A phenylalanine sits in a surface loop of an acyltransferase from Lacticaseibacillus sharpeae, followed along the chain by a glycine and an aspartate. This enzyme is our target, and the binder is a nanobody modelled against that loop and its neighbours. The structures and effects on binding described here are a prediction model's educated guesses, and none has been measured.

The target sequence: MSLYSRLIRLVMAPASMCPVPVRIWLLNKCPDIAIDSSALIREKVIISVSGVTIKKNAFINRNCFLYSTSPLSSIVIMENAYIGPNSSLICQSHKIGGSNLRAGEDMFGDIVIGEGSWLGANVTVLPNVKIAKGCVVGAGAVVTKSTEPNGLYVGVPARRIKDLVTM

The starting nanobody: QVKLEESGGGLVQAGGSLRLSCAASGRTLSLSNMGWFRQTPGKERELVAAIKVLTGRTHYADSVKGRFTISRDNAKSTVYLQMNSLKPEDTAVYYCAANENVDKWEYWGPGTQVTVSS

Folding the sequences together gives this model.
Amino acid sequence: MSLYSRLIRLVMAPASMCPVPVRIWLLNKCPDIAIDSSALIREKVIISVSGVTIKKNAFINRNCFLYSTSPLSSIVIMENAYIGPNSSLICQSHKIGGSNLRAGEDMFGDIVIGEGSWLGANVTVLPNVKIAKGCVVGAGAVVTKSTEPNGLYVGVPARRIKDLVTM
Amino acid sequence: QVKLEESGGGLVQAGGSLRLSCAASGRTLSLSNMGWFRQTPGKERELVAAIKVLTGRTHYADSVKGRFTISRDNAKSTVYLQMNSLKPEDTAVYYCAANENVDKWEYWGPGTQVTVSS
Repeated sequence: MSLYSRLIRLVMAPASMCPVPVRIWLLNKCPDIAIDSSALIREKVIISVSGVTIKKNAFINRNCFLYSTSPLSSIVIMENAYIGPNSSLICQSHKIGGSNLRAGEDMFGDIVIGEGSWLGANVTVLPNVKIAKGCVVGAGAVVTKSTEPNGLYVGVPARRIKDLVTM
Repeated sequence: QVKLEESGGGLVQAGGSLRLSCAASGRTLSLSNMGWFRQTPGKERELVAAIKVLTGRTHYADSVKGRFTISRDNAKSTVYLQMNSLKPEDTAVYYCAANENVDKWEYWGPGTQVTVSS
């Protein structure tokens, strides 16, 4: 079953020729994937993480990378979330090791993209980060810590620079 | 860098209830899961209940489903285990545990004894 899920993802992730409903239907055959039929996933999106939930009207633009080698990592993309092109949701890292091997012990986590939040192009989200509801993350930002609702976050590392109108 | 401390253990009659609390301190913002394990003498620790910090998704051992409820205080790094309809078989040392790495349980509390008399 895990191998079957990997094979489906490998075949479908680079396939820009498949209609979106067919891609979503095939991905939903994997036991740990739950993608709402209204979600839109553009071409060249690589889903290389075991647990993925994508809610209604979520949008993932081209060339996004969703990654972990741990079968226990999960990524949840909430309703109306919008992920700009070339963005990476990385559930895997390393603890900083000694000077002879800086990439130390493996570290795996989860990521949540909150309802209505908009990530710009080339955003990187690190393990165990929740992007709260209603946030905007500026293009090129690296989000290293969870955000608070309804904020504009920019930079490396991302920082809140403005409150946004609540609805 | 995370420290865990349990409270709420004790002696209770069969059919009774207890609520365990676990306070986490230190670098708690990077946690992935918090949970409860239990151990009887001569046996390995077993997972009782767990909660994913970011999503709130819960998991329970089959032996406690419907009787135990794990919950988390969003304002504090505190997790609770509400134990209802207790049985003598639930007698154990209960450990709070947490991880940053979803693949292994890195942080452990000292444990609190729960004794259910018949």

Residues are numbered sequentially along each chain, with no antibody numbering scheme. At the start, the binder's CDR3 lies against target F108, CDR2 reaches target D110 and V76, and CDR1 hydrogen bonds to target N128. Each candidate is compared with the parent sequence, meaning the best design so far.

The first substitution is S32->K in CDR1, where the serine hydrogen bonds to target N128. The candidate ranks lower. It cannot be placed on the target with confidence, so its contacts are unknown, but a long, charged lysine may not fit where a small hydroxyl does.

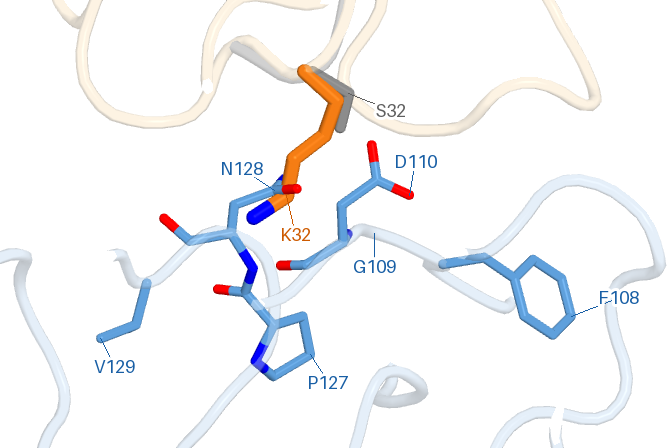
S32->K laid onto the parent's pose, with the old side chain gray, the new one orange, and target residues including D110 and N128 blue. Each close-up shows one of several predicted models, with close polar atoms joined by dashes; the discussion ignores those that don't recur across predictions.

In CDR3, N101->Y replaces an asparagine that hydrogen bonds to the backbone of target D106 and F108 and rests against target M107. Predicted affinity is lower, and no reliable binding arrangement emerges. A bulky ring probably cannot reproduce the amide's close approach to the backbone.

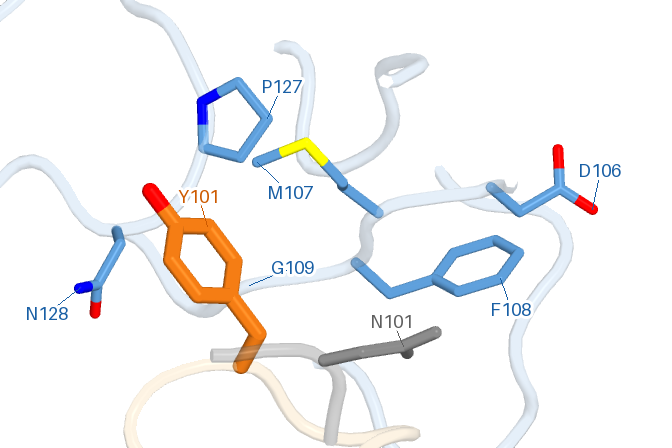
N101->Y beside target D106, M107, F108 and N128.

Binder D103 hydrogen bonds to target S70 and lies against target F108. With D103->H, the design ranks lower. Its placement is uncertain, though histidine plausibly lacks the shape or charge to stand in for the carboxylate.

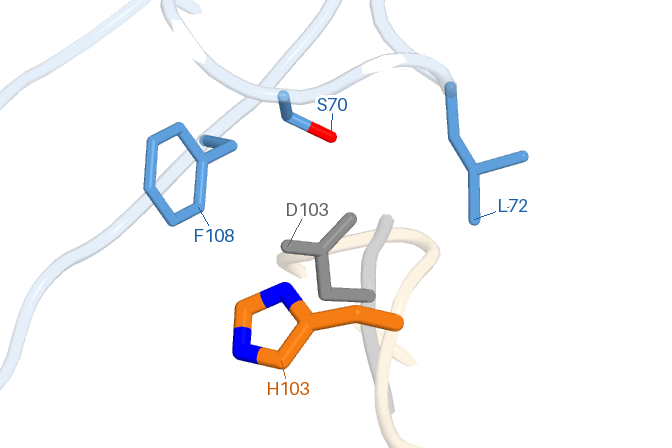
D103->H laid onto the parent's pose, with target S70, L72 and F108.

L31->I alters a CDR1 leucine that has no consistent contact with the target. This candidate ranks below the parent sequence and has no dependable pose. Contacts do not explain the result.

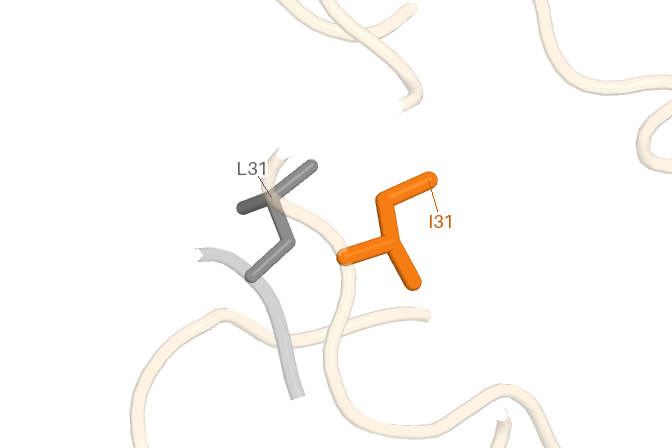
L31->I, with no target residue near enough to draw.

In CDR2, L54->Y replaces a leucine resting against target D110 and N128. Predicted affinity is higher, and this becomes the parent sequence. The pose shifts, and the tyrosine lies against target V112 and K130, where its broad ring likely suits the valine and the lysine's hydrocarbon stem.

Other contacts rearrange too. Binder S32 and the backbone of binder S30 now hydrogen bond to target K130, and S32 also meets target D110. Binder S32 and E100 give up their hydrogen bonds to target N128, and binder N101 loses its bond to the target D106 backbone. The gain may reflect this whole reseating.

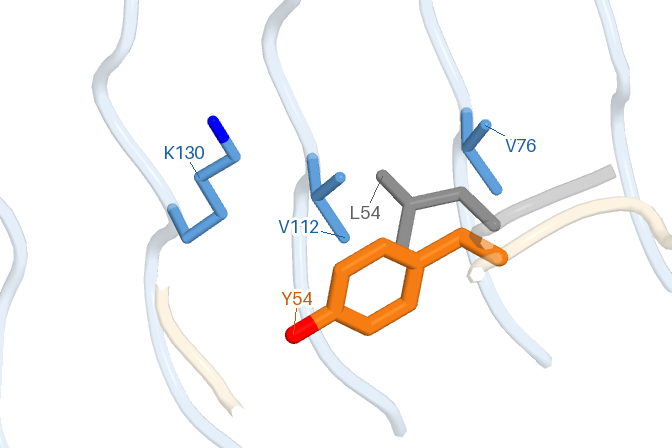
L54->Y with the old binder laid onto the new pose, near target V76, V112 and K130.

Binder V102 nestles among target L72, F108 and G109, and V102->I lengthens it by one carbon. The candidate ranks higher, so the substitution is kept. Isoleucine holds those contacts and also reaches target D110, suggesting that it fills the space more completely. Binder D103 gains a hydrogen bond to the target F108 backbone, and binder K104 no longer sits near the like charge of target K95, although binder S32 loses its packing against D110.

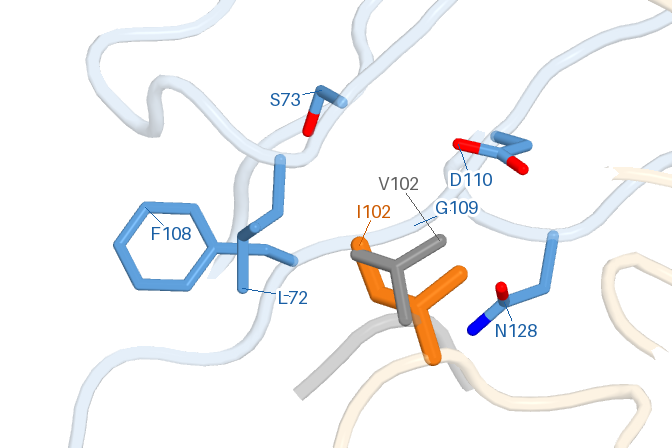
V102->I among target L72, F108, G109 and D110.

Next comes E100->I, at a CDR3 glutamate whose backbone hydrogen bonds to target K130. Predicted affinity is lower. The isoleucine only grazes target N128 and K130, the hydrogen bond is gone, and binder I102 loses touch with target D110. A branched side chain may nudge the loop out of position, disturbing even a bond made by the backbone.

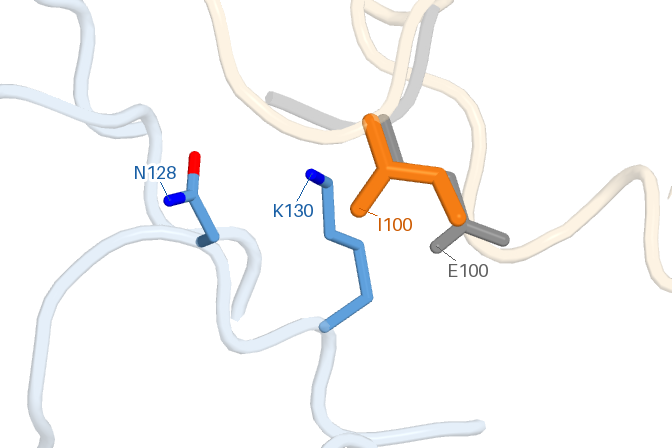
E100->I next to target N128 and K130.

L29->A trims a CDR1 leucine that makes only glancing contact with target K130. This design ranks higher and becomes the parent sequence. Alanine brushes K130 just as lightly, so the contacts offer no explanation.

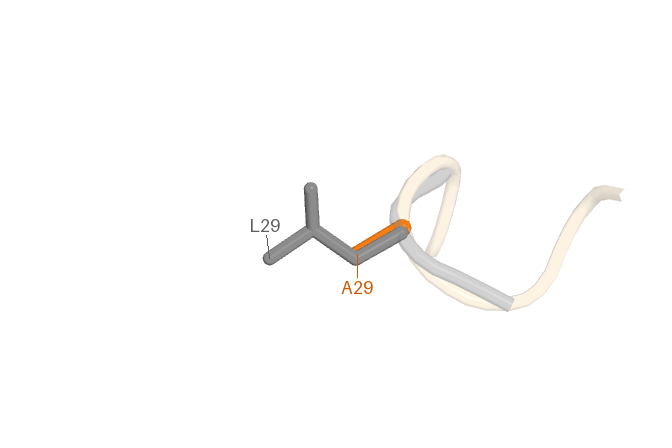
L29->A, with no target residue within drawing range.

Back in CDR3, I102->P replaces the isoleucine tucked against target L72, F108, G109 and D110. The candidate ranks far lower, and where it sits on the target is unclear. Proline restricts the backbone, has no amide hydrogen to donate and lacks isoleucine's reach, so it may both distort the loop and leave the space unfilled.

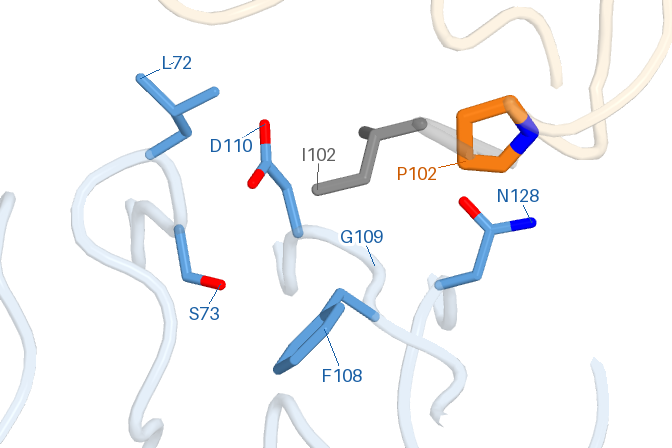
I102->P beside target L72, F108, G109 and D110.

Binder S30 hydrogen bonds through its backbone to target K130. S30->I gives a higher predicted affinity and is carried forward. The same bond persists and no new contact appears. Isoleucine might favor a useful CDR1 shape, but that is conjecture.

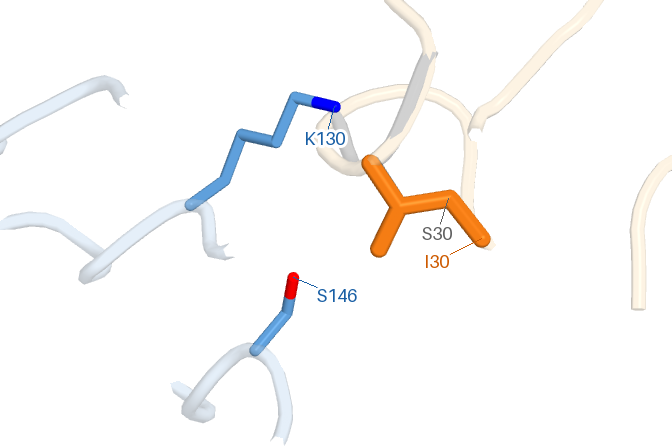
S30->I alongside target K130 and S146.

D103->L returns to the CDR3 aspartate, which now hydrogen bonds to the backbone of target F108. The candidate ranks lower. Leucine leans on F108 without making that bond, and binder N101 loses the hydrogen bond and packing it has by now formed with target N128. Nonpolar contact seems a poor exchange for the polar link.

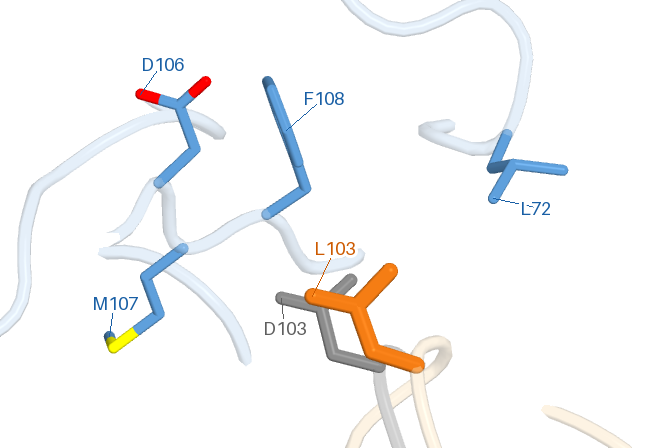
D103->L near target L72, M107 and F108.

Y54->L restores the original CDR2 residue, replacing a tyrosine that at this point sits against target V76 and V112. Predicted affinity is far lower, and the nanobody finds no convincing placement. This agrees with the earlier comparison at this position: leucine is probably too small to cover the patch that the ring spans.

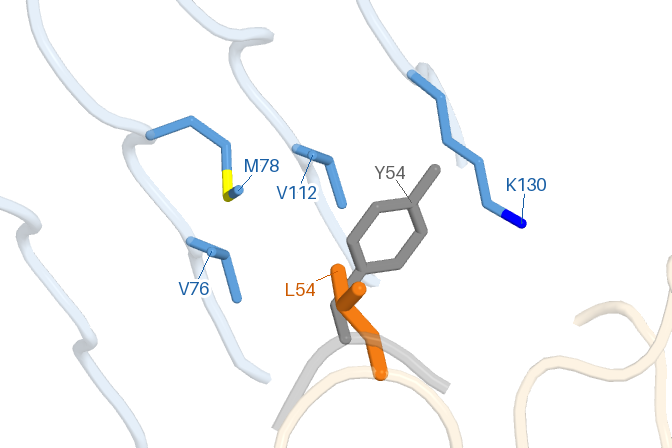
Y54->L facing target V76, M78, V112 and K130.

In the parent sequence, binder S32 hydrogen bonds to target D110 and K130 and again sits snugly against D110. The S32->D candidate ranks far lower. There is no trustworthy pose to inspect, but a carboxylate beside D110 would be expected to repel it. Since lysine also fares worse here, albeit in an earlier parent sequence, the position seems to prefer something small and neutral.

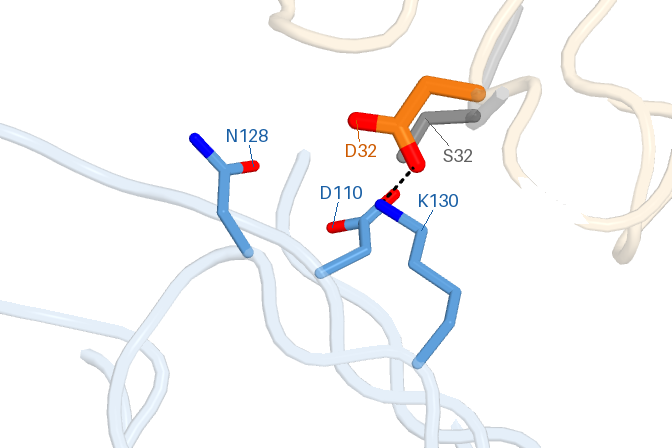
S32->D with target D110, N128 and K130.

I102->V shortens the CDR3 side chain that touches target L72, F108, G109 and D110. The reversal lowers predicted affinity. Valine retains F108 and G109 but lets go of L72 and D110, and a new contact between binder K52 and target S74 apparently does not compensate.

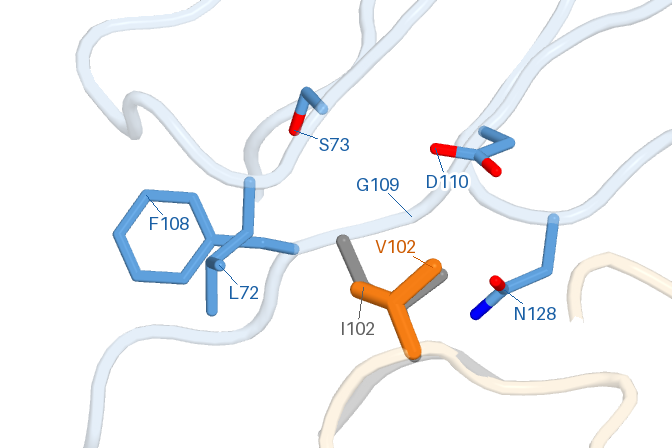
I102->V amid target L72, F108, G109 and D110.

D103->W puts a large aromatic group in place of the aspartate bonded to the target F108 backbone. It ranks far below the parent sequence. Tryptophan rests on F108, but the hydrogen bond disappears and binder I102 no longer reaches target D110. As with leucine, the missing bond is a likely cost, and the extra bulk may also displace the neighbouring isoleucine.

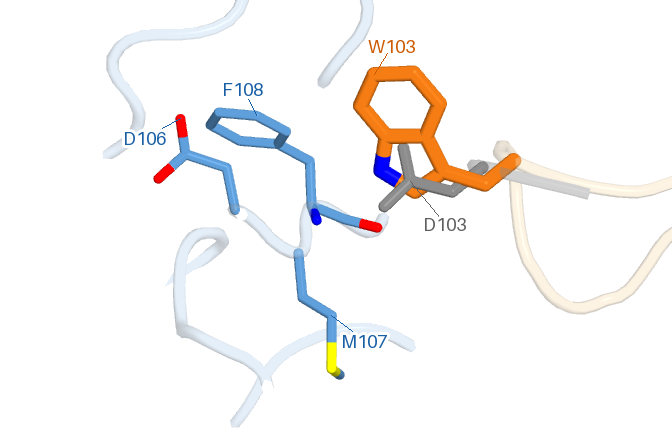
D103->W against target D106, M107 and F108.

The best design overall carries L29->A/S30->I/L54->Y/V102->I. It ranks far higher than the starting nanobody, and its interface is predicted with confidence.

Its sequence: QVKLEESGGGLVQAGGSLRLSCAASGRTAILSNMGWFRQTPGKERELVAAIKVYTGRTHYADSVKGRFTISRDNAKSTVYLQMNSLKPEDTAVYYCAANENIDKWEYWGPGTQVTVSS

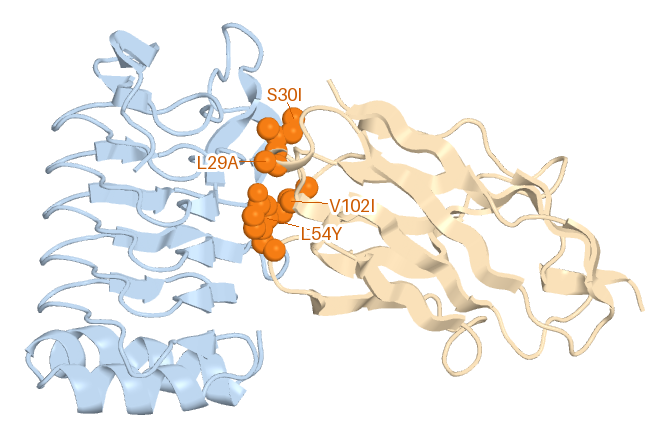
The whole final complex, with the target pale blue, the binder pale orange, and the side chains that differ from the start as orange spheres.

Against this target, the predictions favor two hydrophobic anchors: an aromatic ring at binder position 54 to cover target V76 and V112, and an isoleucine at 102 to fill the space beside target L72, F108, G109 and D110. Around them, they favor keeping the polar residues. Binder S32 bridges target D110 and K130, binder N101 bonds to target N128, binder D103 holds the target F108 backbone, and binder E100 reaches target K130 through its own backbone. Alanine at binder position 29 and isoleucine at 30 also rank higher, for reasons the contacts do not reveal. Binder R27, K52 and R57 form modelled salt bridges with target E148, D110 and D32 respectively, though no candidate tests them.

The predictions argue against a charge at binder position 32, a leucine at 54, a proline or the shorter valine at 102, and trading the polar side chains at 100, 101 and 103 for greasy or aromatic ones.